# Mutations in a minibinder against an IS66 family transposase

The target is an IS66 family transposase from Limosilactobacillus reuteri, or possibly one domain of it.

Target sequence: MSIWTAYCLVHIRREFYHITCLLNKEQLKNSKAYRVLQLMRPIFHEEKQLTYSNHKEKLVQRRLHVKPLMDKLYTYLENISFPQGRLKAAINNALKLRKRVYQIFEDGRVPLTNNPVEQAIRPSTLIRKNSLFAKSSA

Starting binder sequence: DDEEEDDELFEIIFFFNEKLYIILKDVPPEEKKEVKEEAAEFLEEVMDADLTKEEALLLIKQFLAEIKEEISNQ

The two are predicted to dock like this:
């Protein structure tokens, strides 16, 4: 199992958040990237709600509760017509990684996320990781 | 309810975008690009935490204040 495989969906999601950045109200309302984010939220929510005693039960629960939502996401991605710019790049990357993303439905030990999201549950523990301008001095 | 969740996600992103636009309007494109990358990462983490809308907005306001201060120190 590759650790790179385990985190593909998080990296995919981040690109869609980047596309929504600085969109005004009308642009956001009509954004396919925003729609992708709406489809992705229940995937992560259902993963967090799963109950199981071992990784084999986790796999069964993922196939039952998470896979239908993932299939819905990828159906939507496949059916976006004529995407442009960063949206096209983000969609093509997500489609390219589909097989790797779907490994969570073949092995219950493959994590959906490995970032410190668990430590980000409370506001007092969510800390910016880097200074934006520390590296940009010329 | 799906409509309520859609409204909350939309409202949070829109609030973030509106405030961030004001902060970045006079920032050079290269620095604006760097801020957008950090902003996307930050917002993803906030939305992935099981936070109330009020908690998420508080964190967003804190993030925006930090960005504004960093820009002011340039």

All structures and binding outcomes here are computed, not measured.

## E5P, I13V and Q74K

Binder Ile13, in helix 1, packs against target Leu28 and Tyr34. At the binder's ends, Glu5 grazes target Arg41 and Gln74 rests on target Phe133. The predicted effect of E5P, I13V and Q74K on target engagement is a large reduction from the starting design. Val13 keeps only Leu28, and the other two positions lose steady contact. Valine may be too short for this hydrophobic patch, though its share of the loss is unknown.

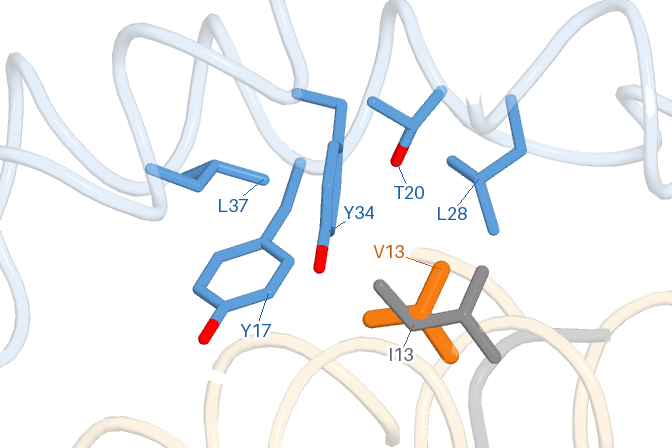
I13V near target Leu28 and Tyr34, with the old side chain gray, the new one orange and target residues blue. In every panel, a dashed line is a polar contact in that particular model; the text goes by what most predictions agree on, which may be fewer bonds.

## K36V and E66R

Lys36, in binder helix 2, lies across target His18, Cys21 and Leu22, while Glu66, in helix 3, meets target Arg128. If K36V and E66R are applied, binding is predicted to go down. Val36 misses Leu22, and Arg66 moves to target Ile127. Shorter reach at 36 or repulsion from Arg128 could be responsible.

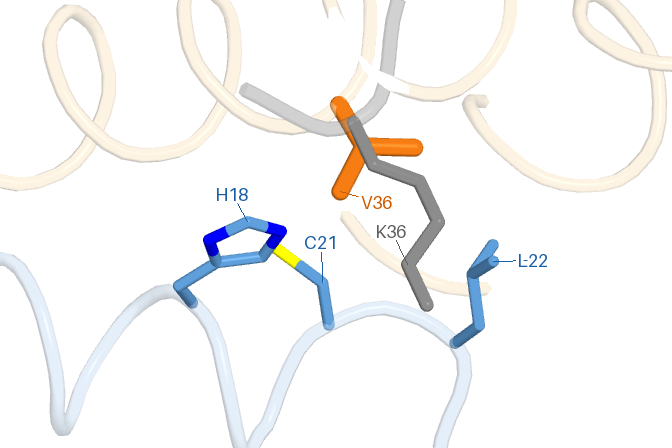
K36V with target His18, Cys21 and Leu22.

## F14L, E34R and A49Q

Binder Phe14 packs against target Asn24 and Lys25, Glu34 brushes target Leu132, and loop residue Ala49 touches target Ile121. With F14L, E34R and A49Q in place, predicted binding rises. Leu14 keeps only Lys25, Arg34 has no steady partner, and Gln49 grazes target Lys48. These sparser contacts do not explain the gain. All three mutations are carried forward.

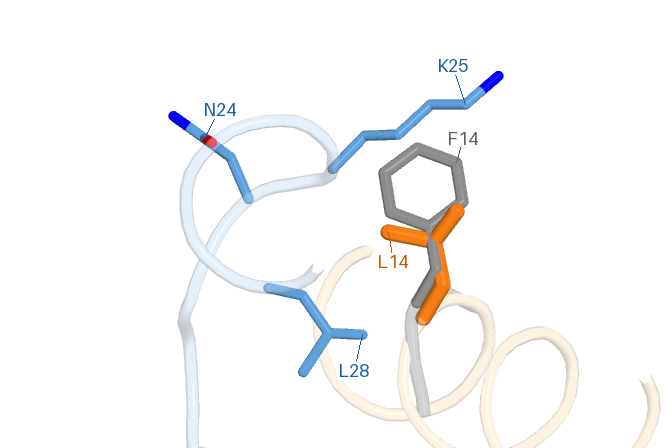
F14L with target Asn24, Lys25 and Leu28.

## E5Q and K36F

Binder Glu5 is at the edge of target Arg41, and Lys36 now lies on target Cys21 and Leu22. In terms of predicted binding, E5Q with K36F is a step backward from the best design so far. Gln5 has no steady contact, and Phe36 trades Cys21 for target His18. A rigid ring may fit less well, or the lost acid may matter.

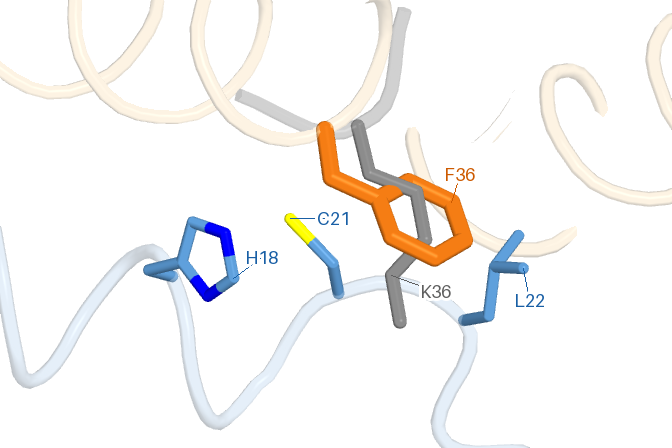
K36F with target His18, Cys21 and Leu22.

## I13G, E37F and E66R

Binder Ile13 covers target Leu28 and Tyr34, and Glu66 skims target Arg128. Glu37, in helix 2, hydrogen-bonds to target His18 and forms a salt bridge with target Arg86. The computed effect of I13G, E37F and E66R is sharply reduced engagement. No reliable bound arrangement emerges. Glycine probably removes packing and loosens the helix, while phenylalanine cannot replace glutamate's polar bonds.

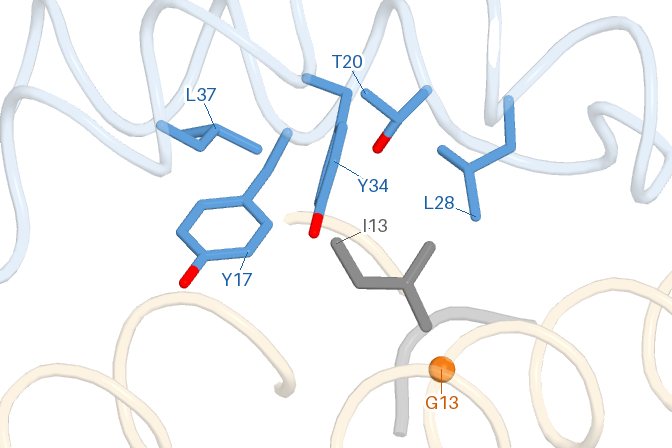
I13G laid onto the earlier design's pose, near target Leu28 and Tyr34.

## E44D, M47V and I67L

In binder helix 2, Glu44 packs against and pairs with target Arg13 and Arg14, and both it and Met47 touch target Tyr17. Ile67 grazes target Arg128. If E44D, M47V and I67L are introduced, binding is expected to drop. Asp44 keeps both salt bridges but packs only on Tyr17, Val47 stays on that ring, and Leu67 finds target Leu132. Charge pairing alone seems insufficient, and valine's poor helix propensity may contribute.

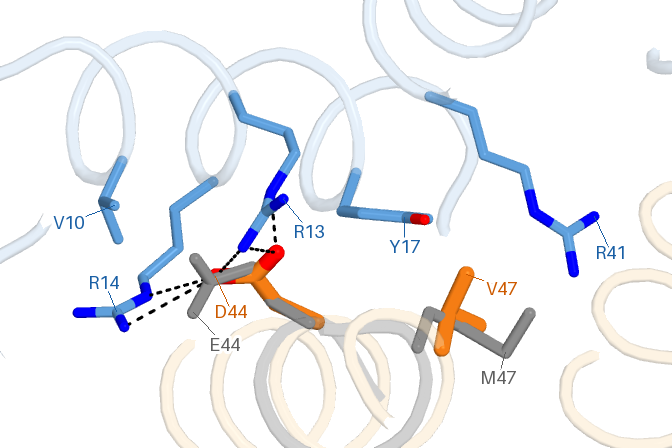
E44D and M47V with target Arg13, Arg14 and Tyr17.

## L14W and N17W

In binder helix 1, Leu14 touches target Lys25, and Asn17 hydrogen-bonds to the backbone of target Thr20, Leu22 and Leu23. With L14W and N17W in place, predicted binding falls steeply. Trp14 adds target Asn24 and Leu28, but Trp17 bonds only to Thr20. The binder shifts, pulling its Leu20 and Lys36 off Leu22. An indole probably cannot replace the small amide, which both donates and accepts hydrogen bonds.

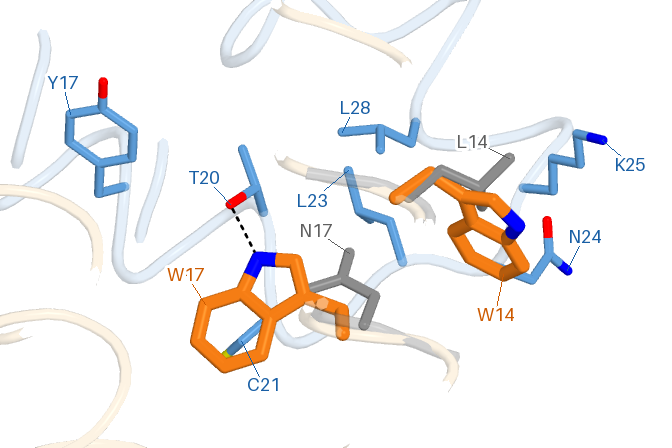
N17W and L14W with target Thr20, Cys21, Leu23 and Lys25.

## E8Q and Y21G

Glu8 and Tyr21, in binder helix 1, only graze target Arg41 and Leu22, respectively. For predicted binding, E8Q with Y21G is neither a gain nor a loss, and the pair is not retained. Gln8 has no steady partner and Gly21 remains marginal, suggesting that both original side chains contribute little here.

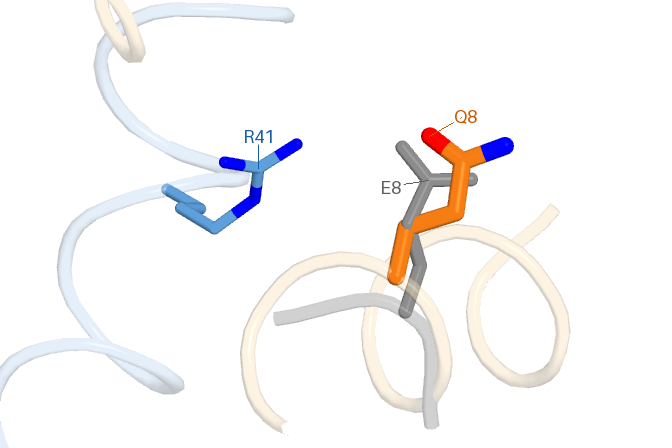
E8Q with target Arg41.

## M47I and Q49W

Binder Met47 rests on target Tyr17, and Gln49 skims target Lys48. The modelled effect of M47I and Q49W on engagement is a large reduction. Ile47 keeps Tyr17 and Trp49 reaches target Pro123 and Leu126, but binder Glu37 leaves target His18 and binder Lys36 leaves target Cys21. The new bulk or branching may unseat helix 2.

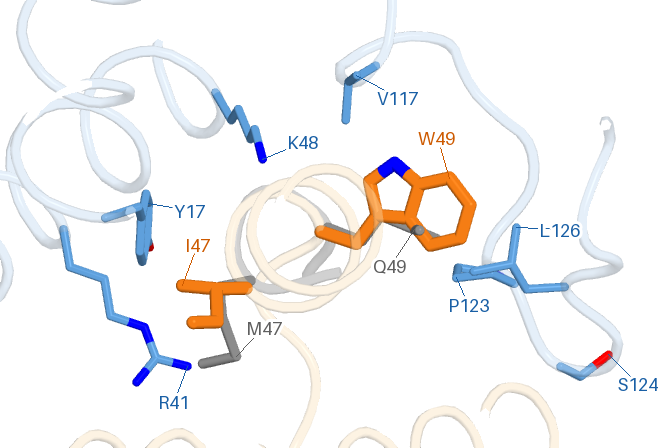
Q49W and M47I with target Tyr17, Pro123 and Leu126.

## K36V and E38A

In binder helix 2, Lys36 touches target Cys21 and Leu22, and Glu38 forms a salt bridge with target Arg128. If K36V and E38A are made, predicted binding goes down. Val36 keeps only Cys21, Ala38 meets target Asn130, and binder Glu37 loses its bonds to target His18 and Arg86. Losing two salt bridges on this basic surface is a plausible cause.

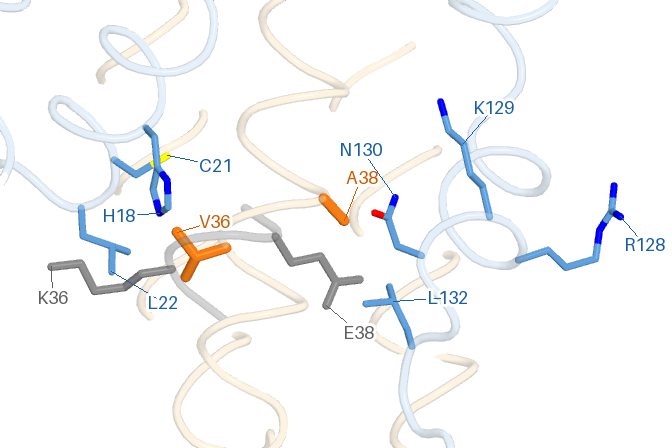
K36V and E38A with target Cys21, Leu22, Arg128 and Asn130.

## K36L and L59S

Binder Lys36 packs against target Cys21 and Leu22, while Leu59, in helix 3, has no steady partner. With K36L and L59S in place, predicted binding stays about level, and neither is kept. Leu36 holds Leu22, and Ser59 makes no lasting contact. Lysine's charge therefore seems dispensable, as does the hydrogen bond from binder Glu37 to target His18, which also disappears.

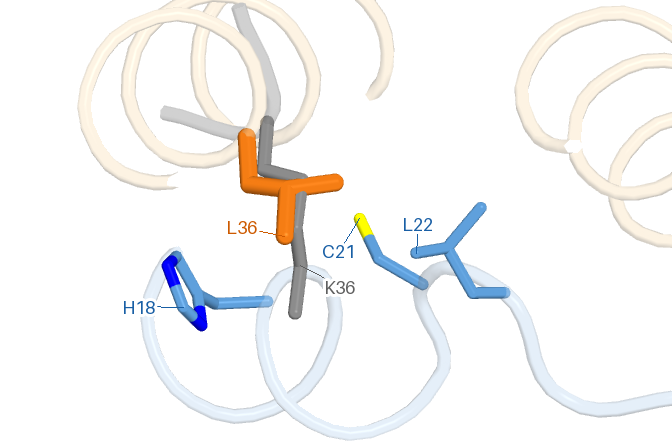
K36L with target His18, Cys21 and Leu22.

## E41P, L43N and Q49R

In binder helix 2, Glu41 pairs with target Arg14 and Leu43 packs on target Tyr17. Gln49 grazes target Lys48. In predicted binding, E41P, L43N and Q49R together are a long step backward. The complex cannot be modelled with confidence. Proline likely disrupts the helix, asparagine makes a hydrophobic contact polar, and arginine brings positive charge near a lysine.

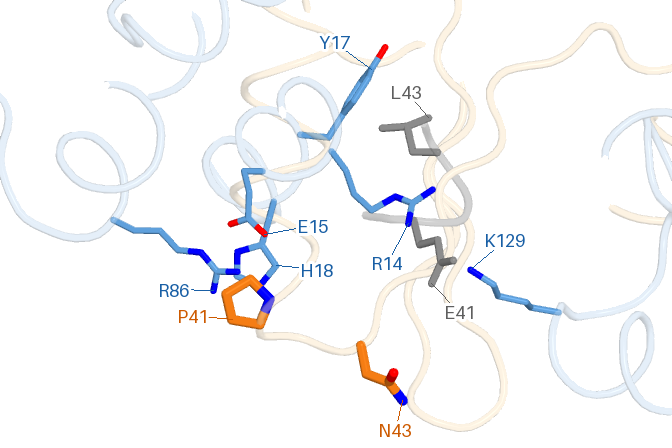
E41P and L43N laid onto the earlier design's pose, near target Arg14 and Tyr17.

## E38I and L43V

Binder Glu38 pairs with target Arg128, and Leu43 lies against target Tyr17. The predicted effect of E38I and L43V is much weaker engagement. Ile38 packs on target Asn130 and Leu132, and Val43 keeps Tyr17, but binder Glu37 loses target His18 and Arg86. As with E38A, added packing apparently fails to repay the lost salt bridges, and two β-branched residues may also strain the helix.

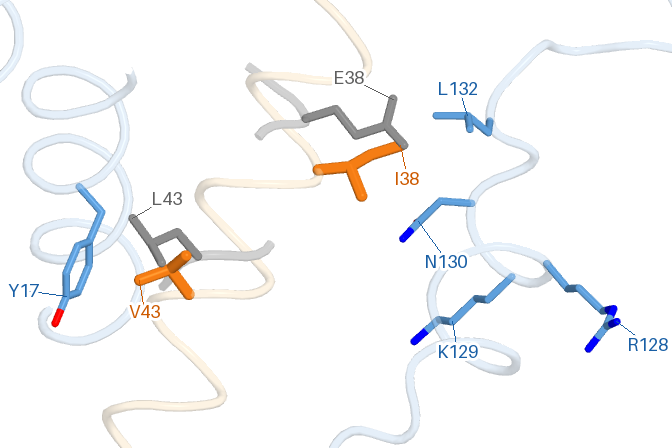
E38I and L43V with target Tyr17, Arg128, Asn130 and Leu132.

## L9I, N17G and I67L

Leu9, in binder helix 1, nestles among target Tyr17, Tyr34, Leu37, Gln38 and Arg41. Binder Asn17 bonds to the backbone around target Leu22, and Ile67 skims target Arg128. If L9I, N17G and I67L are applied, binding is expected to drop sharply. Ile9 retains only Arg41, Gly17 makes a backbone hydrogen bond with target Cys21, and Leu67 brushes target Leu132. Helix 1 probably loses two anchors at once.

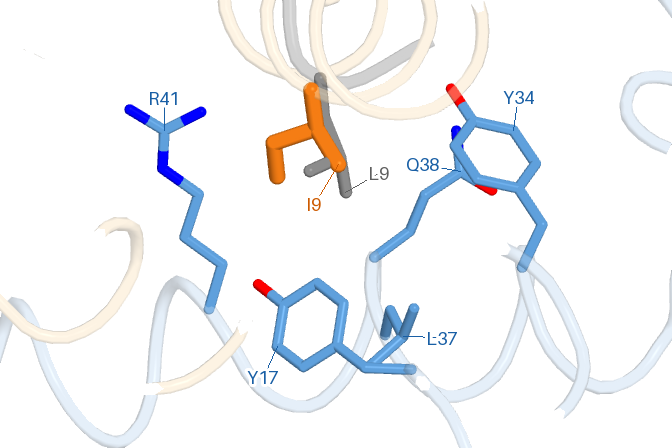
L9I with target Tyr17, Tyr34, Leu37, Gln38 and Arg41.

## E3Y and E44N

Glu3, in the binder's N-terminal loop, has no steady contact, while Glu44 pairs with target Arg13 and Arg14 and packs on target Tyr17. With E3Y and E44N in place, predicted binding rises. The binder shifts, and Tyr3 packs on target Arg35 and Gln38. Asn44 keeps glutamate's packing and exchanges its salt bridges for hydrogen bonds to Arg13 and the backbone of target Val10. Either the aromatic contact or the amide's bonding could account for the gain. Both mutations are carried forward.

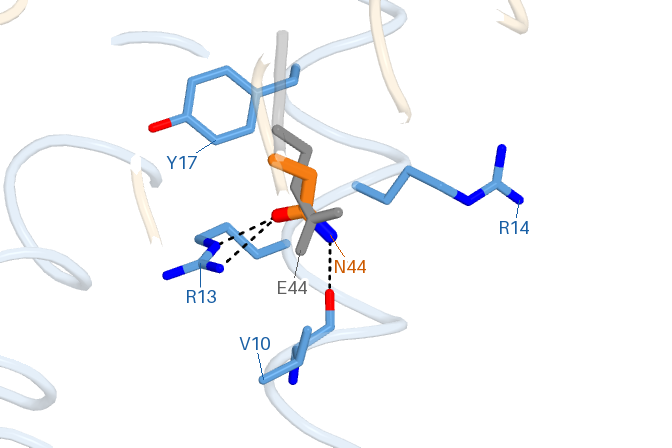
E44N with target Val10, Arg13, Arg14 and Tyr17.

## L9F, K33E and K36V

Binder Leu9 sits among target Tyr34, Leu37, Gln38 and Arg41. Lys33 has no steady partner, and Lys36 spans target His18, Cys21 and Leu22. In predicted binding, L9F, K33E and K36V roughly match the best design so far and are not adopted. Phe9 trades Gln38 for target Tyr17, Glu33 bonds to His18 and target Arg86, and Val36 keeps His18 and Leu22. These gains may be offset as binder Glu8 loses Arg41, Ile13 loses Tyr34 and Asn17 loses its bond to Leu22.

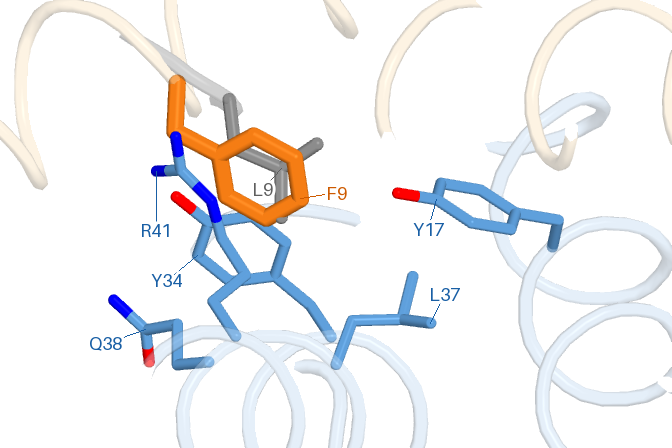
L9F with target Tyr17, Tyr34, Leu37, Gln38 and Arg41.

## E45R and E70D

Glu45, in binder helix 2, forms a salt bridge with target Arg122, and Glu70, in helix 3, grazes target Leu132. With E45R and E70D, predicted engagement is comparable to the best design so far, which stands. Arg45 sits near the like charge of target Lys129, and Asp70 has no steady contact. The lost bridge seems to matter little, perhaps because it is exposed to solvent.

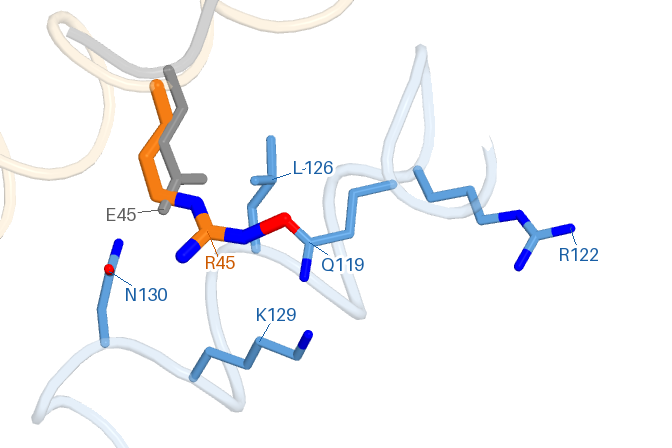
E45R with target Arg122 and Lys129.

## K33E, M47F and E70D

Binder Lys33 makes no lasting contact, Met47 lies on target Tyr17, and Glu70 skims target Leu132. If K33E, M47F and E70D are introduced, predicted binding goes down. Glu33 grazes target His18, and Asp70 hydrogen-bonds to target Ser131 and the Leu132 backbone. Phe47 keeps Tyr17, but binder Asp48 stops packing on target Arg13. Since the other two mutations also appear in neutral mutants, the rigid ring at 47 is the likeliest cause.

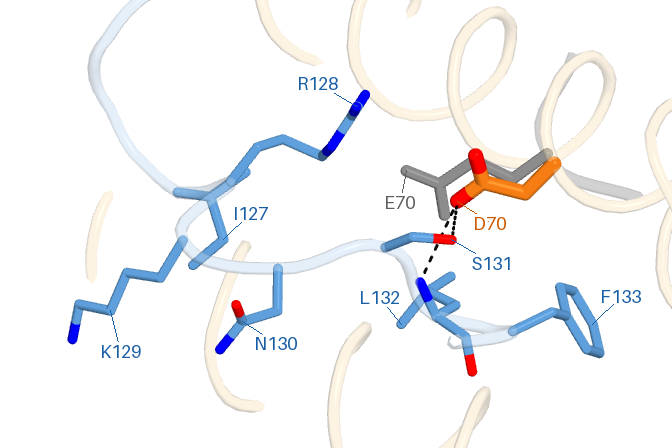
E70D with target Ser131, Leu132 and Phe133.

## Y21I, E45R and E70D

Binder Tyr21 brushes target Leu22, Glu45 pairs with target Arg122, and Glu70 grazes target Leu132. With Y21I, E45R and E70D in place, predicted binding stays about level, and the mutant is set aside. Ile21 packs on Leu22, Arg45 skims target Leu126, and Asp70 has no steady partner. Because E45R and E70D are neutral without it, Y21I appears to add little.

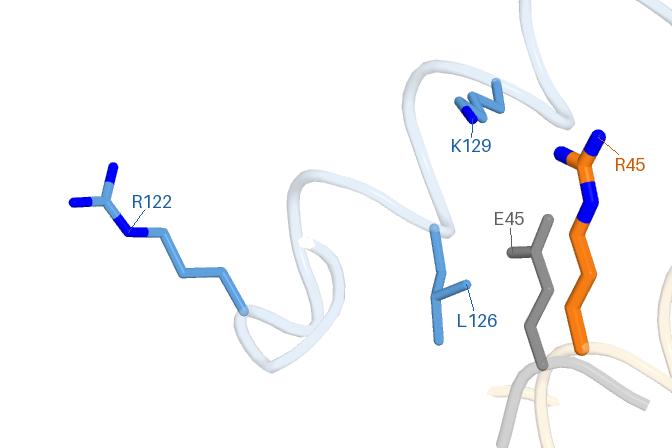
E45R with target Arg122, Leu126 and Lys129.

## The resulting design

The best design overall carries E3Y, F14L, E34R, E44N and A49Q. It is predicted to bind better than the starting design, through a confidently modelled interface.

Final binder sequence: DDYEEDDELFEIILFFNEKLYIILKDVPPEEKKRVKEEAAEFLNEVMDQDLTKEEALLLIKQFLAEIKEEISNQ

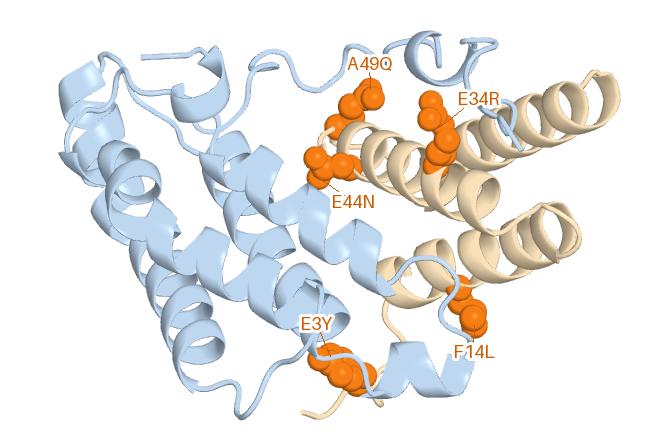
The whole final complex, with the target pale blue, the binder pale orange and side chains that differ from the start as orange spheres.

## What the target wants from a binder

The predictions favor an interface carried by binder helices 1 and 2, although every mutant combines mutations and single-position preferences are therefore inferred. Helix 1 does best with sizeable hydrophobic side chains (Leu9, Phe10 and Ile13) against target Leu28, Tyr34 and Leu37, and with the small amide of Asn17 bonding to the backbone around target Leu22. The preferred design also places Tyr3 against target Arg35 and Gln38.

Along helix 2, the predictions favor Leu43 and flexible Met47 on target Tyr17, and acids at 37, 38 and 41 facing a surface rich in arginine. Position 44 suits a polar side chain that also packs against target Arg13 and Arg14, as asparagine does. Position 36 tolerates lysine or an aliphatic residue that reaches target Leu22, while 21, 45 and 70 appear permissive.

The changes to avoid are those that accompany large predicted losses: shortening Ile13, replacing Asn17, substituting Leu43 with smaller residues, putting proline in helix 2, and placing tryptophan or arginine at 49. Additional hydrophobic contacts do not reliably compensate when established ones, or the polar bonds around them, are disturbed.